Engineer: The site mixes greasy side chains with acids and bases, so a binder has to cover nonpolar surface without stranding a charge. The target is a DNA-binding MarR family transcriptional regulator from Thermoactinomycetaceae.

Target sequence: MSDSDLVSLLSTSFQTLIDKLHERLSELGFHDIRPVHGYMIKYIALHDGATGIELADHLGITKQAVSKIVDYLEENDYIQRKPHPTDKRGKIVVLTERGRIVMEAKENILNEIEQHLIDNIGAKRLQMIKDDLASVIRKT

Starting minibinder, 65 residues in two helices: MSVKERIRLLKILGKLIMGDMRERGKKSIKKADGDDAEEKIRWFQDKLIILKAILRNQIKRIKKQ

Predicted starting complex, target first:
Amino acid sequence: MSDSDLVSLLSTSFQTLIDKLHERLSELGFHDIRPVHGYMIKYIALHDGATGIELADHLGITKQAVSKIVDYLEENDYIQRKPHPTDKRGKIVVLTERGRIVMEAKENILNEIEQHLIDNIGAKRLQMIKDDLASVIRKT
Amino acid sequence: MSVKERIRLLKILGKLIMGDMRERGKKSIKKADGDDAEEKIRWFQDKLIILKAILRNQIKRIKKQ
Repeated sequence: MSDSDLVSLLSTSFQTLIDKLHERLSELGFHDIRPVHGYMIKYIALHDGATGIELADHLGITKQAVSKIVDYLEENDYIQRKPHPTDKRGKIVVLTERGRIVMEAKENILNEIEQHLIDNIGAKRLQMIKDDLASVIRKT
Repeated sequence: MSVKERIRLLKILGKLIMGDMRERGKKSIKKADGDDAEEKIRWFQDKLIILKAILRNQIKRIKKQ
């Protein structure tokens, strides 16, 4: 596949975005966060906590794999396990203050990246790109 | 285009994007030394997990229409 075809452009753009995000997080002192960590932290933030089963379903990976990621993030103080509020046998994973801070940093960086795109190609053109991509996904 | 056709096309596109990502990842890992290569592999696997999750969630949204 050539570097200028649609598939290659989408692949490269996705990877570039993730790499730029984590480069900026590292500059802020968050050296111990990999892409899947940030994706999981986002889910936990949006739902004010999550079970291991919910995280496994969301990520499309095994509960065993989730457990390893949760152990790592807990060890590094991004999340903590707490008793489930309504299921006495269960536990939920919630963000610590450090987890909230890194999530806010991530959101700020993503906003800066989008603003940079707006500055370079204009808000109208960016919106057209978003609309066209959404149209491909939505319907004919 | 039917819901089934949209899901099929999204799955095909997703497989093609992931395939391209794997080929680019292999080239990058080939250039790395031992410890750097292992980190690049983990980093790359994370990206694939995220893309698969995004695609799955988009398929769920299409099915709810």

Analyst: Every structure and binding outcome here is a computed prediction, with no experimental measurement behind it. Mutations are always in the binder, and each variant is built on and compared with the incumbent, the best design so far.

Engineer: What do R6→K and D20→H do in the first helix?

Analyst: Predicted binding is essentially unchanged. K6 gives up arginine's hydrogen bonds to the backbone of target I137 and R138 and rests on T140. H20 keeps aspartate's bond to target S11 and also reaches S8. Neither mutation is kept.

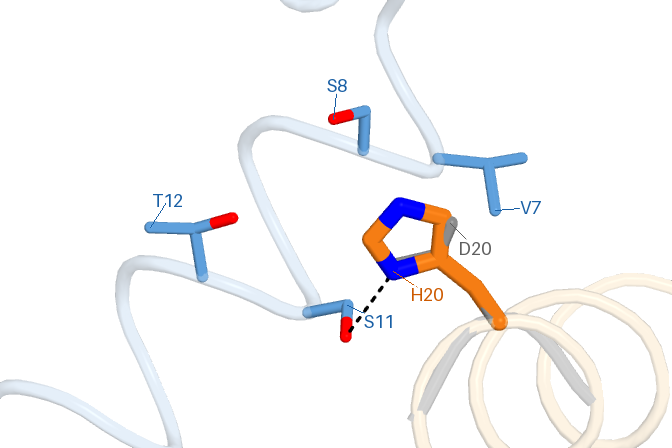
D20→H near target S8 and S11, with the old side chain gray, the new one orange and target residues blue. These views use one predicted model apiece and draw its polar contacts as dashes; a bond that most other predictions lack is treated as absent in the text.

Engineer: And R22→N with N57→D, one in each helix?

Analyst: Computed binding holds level. Position 22 has no lasting contact either way, and N57 only grazed target Y39 and H58, so D57 has little to lose.

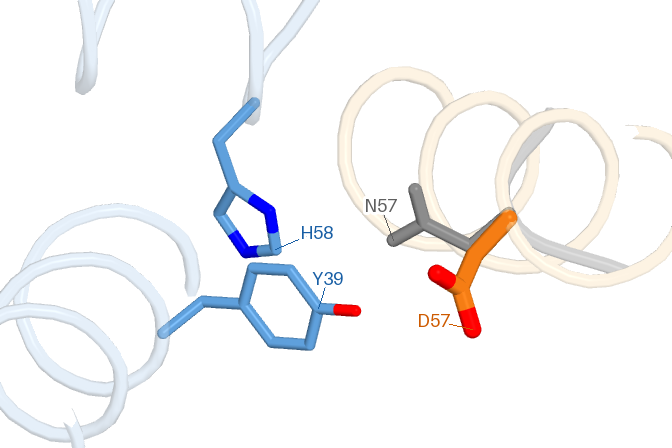
N57→D beside target Y39 and H58.

Engineer: What about D46→L in the second helix, with Q65→M at the tail?

Analyst: That is predicted to diminish binding sharply, leaving no reliable pose. D46 lay against target R34, P35 and V36, forming a salt bridge with R34 and a hydrogen bond to the V36 backbone. Leucine's side chain can do neither. Since Q65 made no steady contact, D46 is the likelier loss.

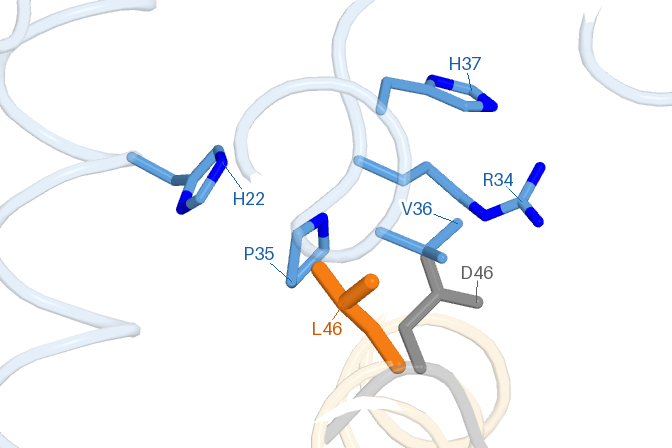
D46→L, overlaid on the earlier design's pose, near target R34, P35 and V36.

Engineer: L51→M and R56→E, both in the second helix?

Analyst: Predicted binding stays about the same. M51 covers target F14 as leucine did. E56 loses arginine's salt bridge to target D57 and its backbone hydrogen bonds to D57 and H58, which suggests those are dispensable here.

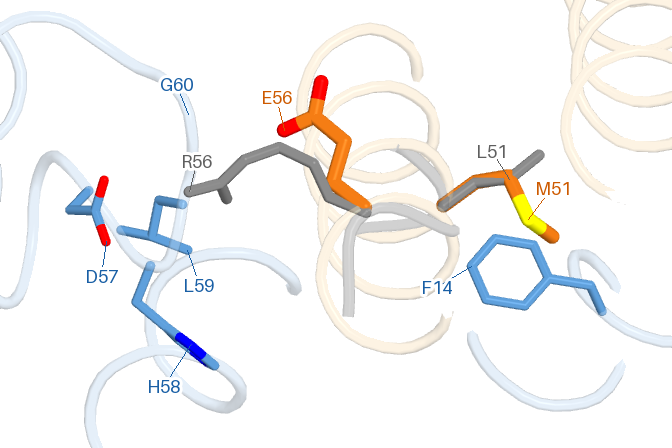
R56→E and L51→M with target F14, D57 and H58.

Engineer: How about R6→K with R24→T?

Analyst: Computed binding hardly moves. K6 retains a bond to the target R138 backbone. T24 drops arginine's salt bridge to target D3 and hydrogen bond to S8, merely brushing Q15, so the long cation seems unnecessary.

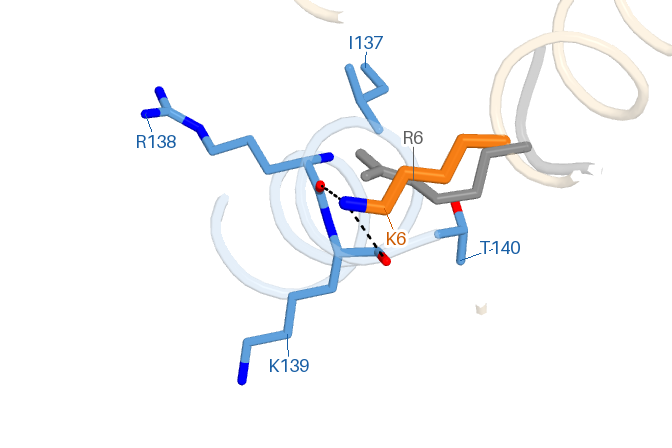
R6→K beside target residues I137 to T140.

Engineer: L16→F, R24→E and D46→P?

Analyst: This variant is expected to be a much weaker binder, with no dependable pose. L16 sat on target V7, and E24 puts an acid where arginine paired with target D3. Proline removes the D46 carboxylate and may distort the second helix. The effects can't be separated.

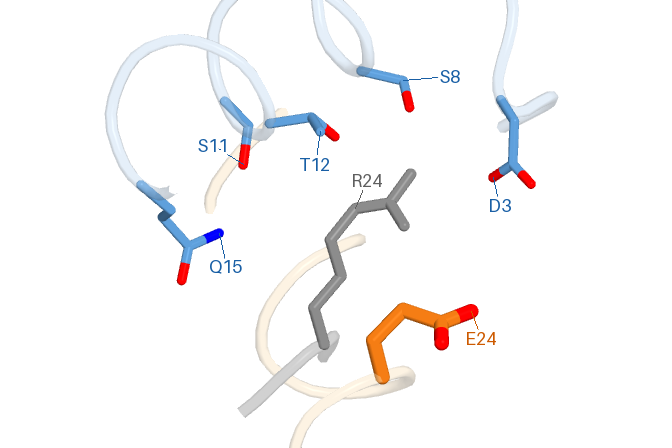
R24→E, overlaid on the earlier design's pose, near target D3 and S8.

Engineer: Suppose it's L16→V, I50→F and R56→Q.

Analyst: Computed binding goes down steeply, and the placement becomes uncertain. I50 nestled among target F14, P35 and Y39, where a phenyl ring may not fit. That is my suspect, since position 56 tolerated glutamate, though V16 could contribute.

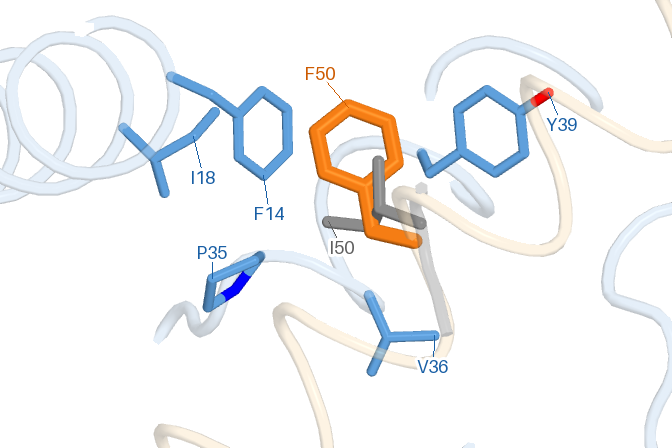
I50→F among target F14, P35 and Y39.

Engineer: What comes of D20→H, R42→Q and A53→S?

Analyst: Predicted binding is improved, and this becomes the incumbent. Q42 still lies against target R34, without arginine's like-charge repulsion. S53 keeps alanine's packing on target Y39 and L59 while its hydroxyl bonds to Y39 and the H58 backbone. H20 again bonds to target S8 and S11. It brought no gain alongside K6, so I lean toward the other two, but neither is isolated.

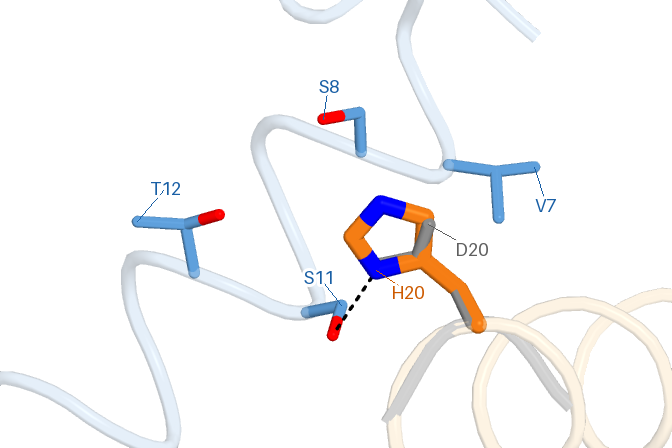
D20→H beside target S8 and S11.

Engineer: D46→G with N57→D?

Analyst: Computed binding goes down. Glycine loses the salt bridge to target R34 and the bond to the V36 backbone. Binder E39 pairs with R34 instead, apparently without making up the difference. D57 also loses asparagine's hydrogen bond to target H58, but that mutation looked harmless earlier.

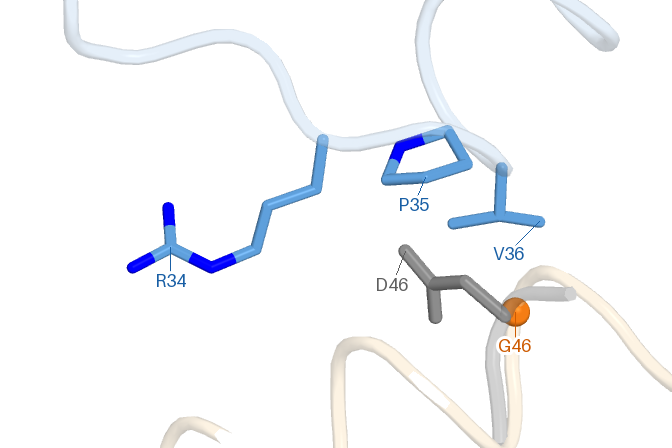
D46→G facing target R34, P35 and V36.

Engineer: K47→M, S53→D and I62→L, along the second helix?

Analyst: Predicted binding is greatly reduced, and no convincing pose emerges. K47 stretched across target Q15 and I18 to a salt bridge with D19, which methionine cannot form. D53 may force a charge into the tight space by target Y39 and L59. I62 only skimmed target I137.

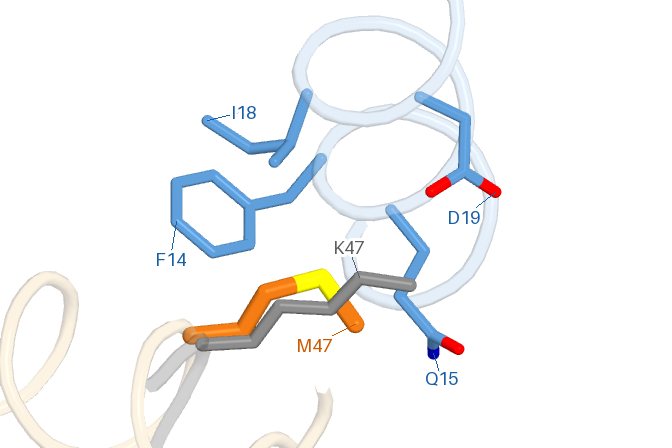
K47→M near target Q15, I18 and D19.

Engineer: And D46→W, K47→N and I50→E?

Analyst: Together they are predicted to diminish binding drastically, with no trustworthy placement. The side chains that paired with target R34 and D19 are both gone, and an acid replaces the isoleucine that filled a nonpolar hollow. Any of these might suffice.

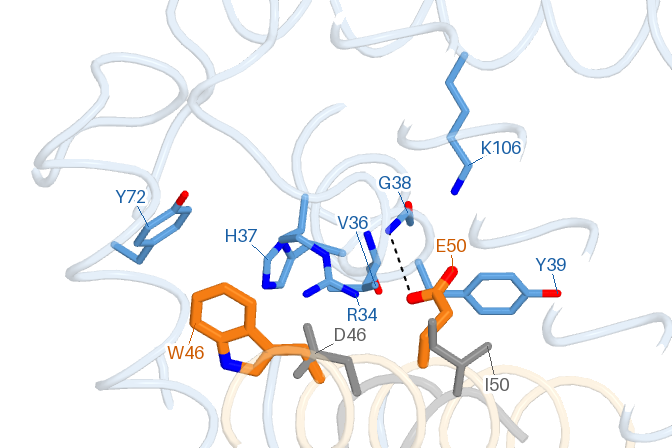
I50→E and D46→W with target R34, V36 and Y39.

Engineer: What of I49→H, I54→L and Q65→S?

Analyst: The variant is expected to be a far weaker binder, its pose unresolved. I49 covered target L59 and I61, and I54 leaned on Y39. Polar histidine probably suits that greasy patch poorly, though leucine's different branching may matter too. Q65 was away from the interface.

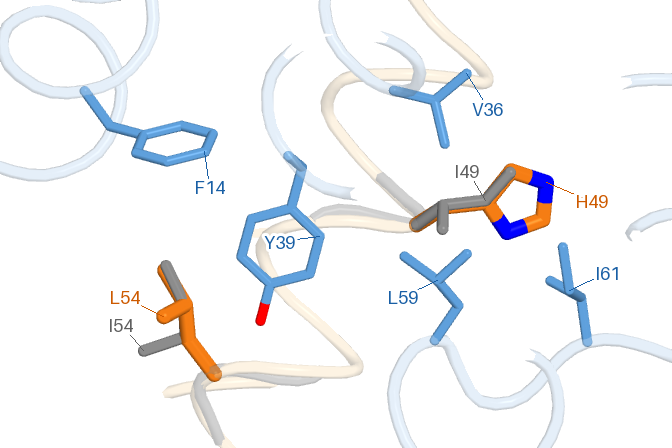
I49→H and I54→L near target Y39, L59 and I61.

Engineer: M1→F and I62→L, near the two ends?

Analyst: Predicted binding is unchanged. F1 loses methionine's faint touch on target T140, and L62 skims I137 as isoleucine did. That points to M47 or D53, rather than L62, in the earlier variant carrying all three.

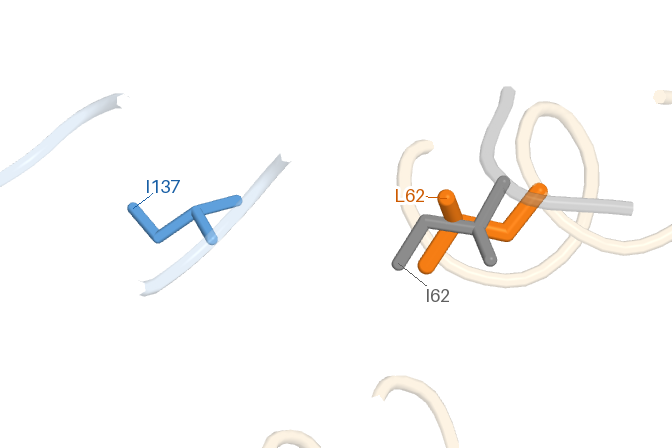
I62→L beside target I137.

Engineer: H20→L, R56→V and R61→M?

Analyst: Predicted binding is reduced. L20 still meets target S8 but cannot hydrogen bond to it or S11. V56 loses arginine's links to target D57 and H58, and position 61 has no stable contact either way. Since E56 was tolerated, I suspect the lost polarity at 20, though valine also favors helices less.

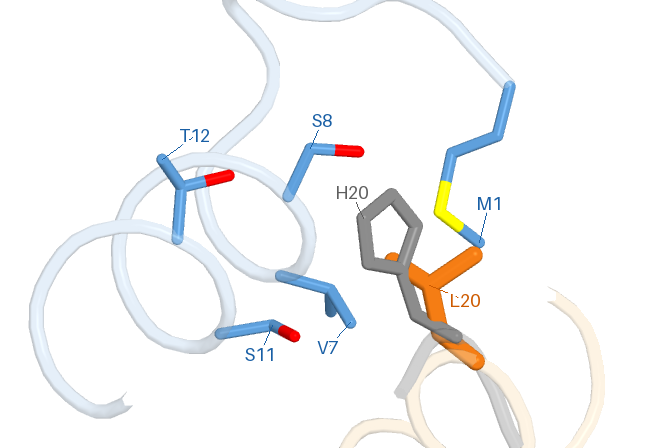
H20→L near target S8 and S11.

Engineer: R24→Q with N57→D?

Analyst: Computed binding goes up, and both mutations join the incumbent. Position 24 trades a hydrogen bond to target T12 for one to Q15, while D57 loses the bond to target H58. The contacts don't clearly explain the gain. Both changes make the binder less positive, but neither is tested alone.

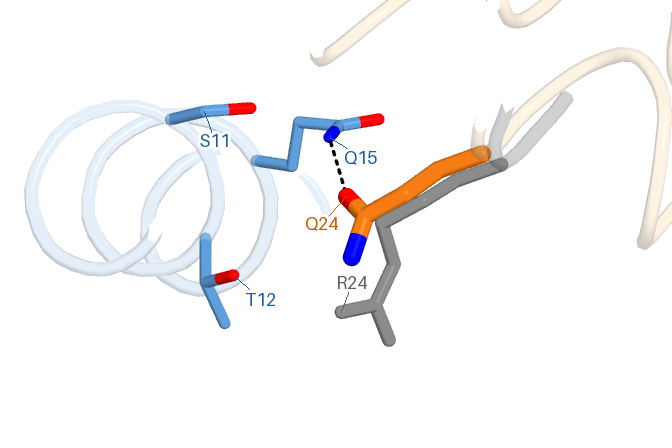
R24→Q near target T12 and Q15.

Engineer: K47→R, I54→N and R56→V?

Analyst: Computed binding falls a long way. R47 keeps the salt bridge to target D19 and adds a bond to Q15. N54 hydrogen bonds to target Y39, and V56 loses backbone bonds to H58 and L59. Perhaps an amide poorly replaces isoleucine's nonpolar surface, but V56 is again present in a setback.

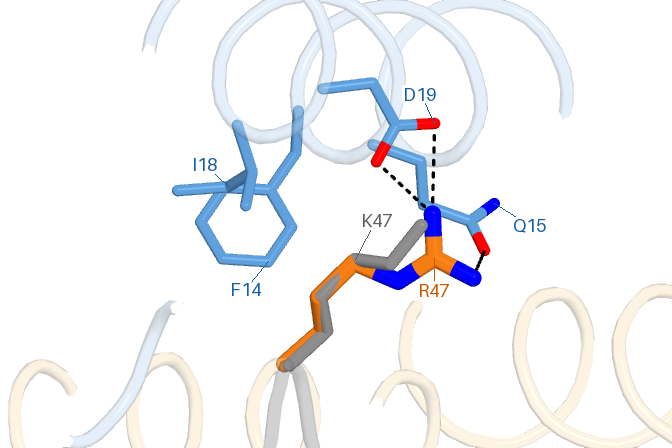
K47→R with target Q15, I18 and D19.

Engineer: What about L16→G and G25→L in the first helix?

Analyst: The pair is predicted to boost binding, and both are carried forward. G16 nearly abandons leucine's contact with target V7, and position 25 stays off the interface. Elsewhere, binder I49 gains packing on target V36, and binder Q58 on I137. Leucine may steady the helix, or glycine may let it settle differently, but the cause is unclear.

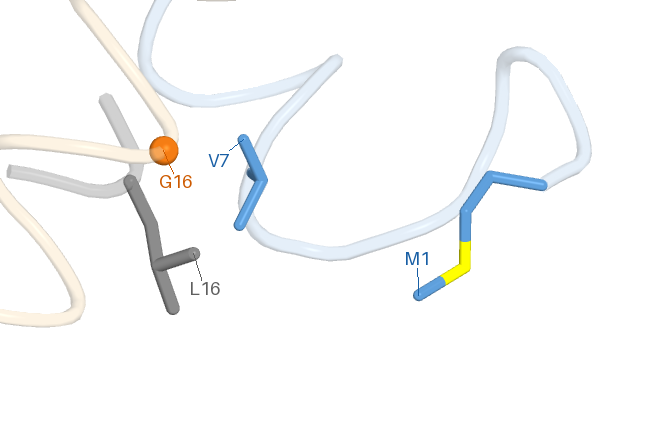
L16→G beside target V7.

Engineer: R6→K with I54→M?

Analyst: Predicted binding shows no real change, so the incumbent stays. K6 rests on target R138 without arginine's backbone bond, and binder Q58 slips off target I137. M54 packs on target Y39 like isoleucine, so another nonpolar shape can serve there.

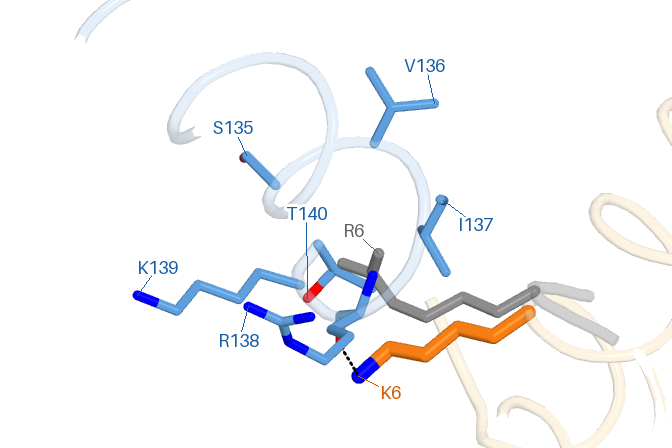
R6→K near target R138.

Engineer: Which design comes out best overall?

Analyst: The one carrying L16→G, D20→H, R24→Q, G25→L, R42→Q, A53→S and N57→D. It is expected to be a much stronger binder than the start, with a confidently modelled interface.

Final sequence: MSVKERIRLLKILGKGIMGHMREQLKKSIKKADGDDAEEKIQWFQDKLIILKSILRDQIKRIKKQ

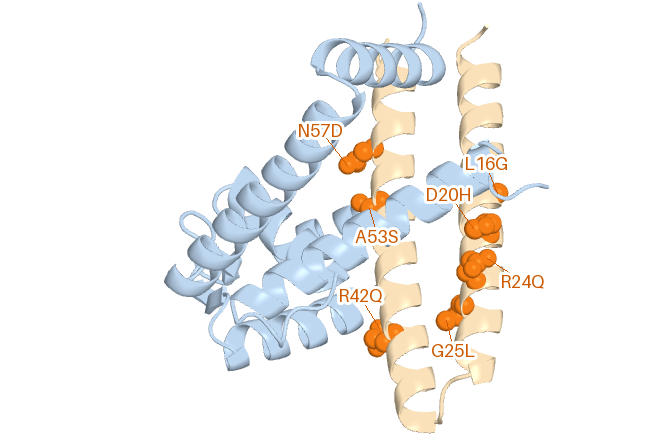
The final complex, with the target pale blue, the binder pale orange and side chains that differ from the start as orange spheres.

Engineer: So what does this target want from a binder?

Analyst: The predictions favor a second helix that presents nonpolar side chains flanked by matched charges. Binder I49, I50, L51 and I54 cover target F14, P35, V36, Y39, L59 and I61, with methionine tolerated at 51 and 54. Binder D46 pairs with target R34 and K47 with target D19, and every variant replacing either fares worse, though always with other mutations. W43, never varied, bonds to target D19 and lies on H22, R34 and P35. The best design also has a neutral side chain at 42 and a small hydroxyl at 53.

On the first helix, binder L13, I17 and M21 cover the stretch from target L10 to Q15, while position 20 seems to prefer a hydrogen-bonding partner for target S11. The binder's ends appear forgiving. The predictions argue against losing the acid at 46, bulk or charge at 50, an acid at 53, polar replacements at 49 or 54, and possibly valine at 56.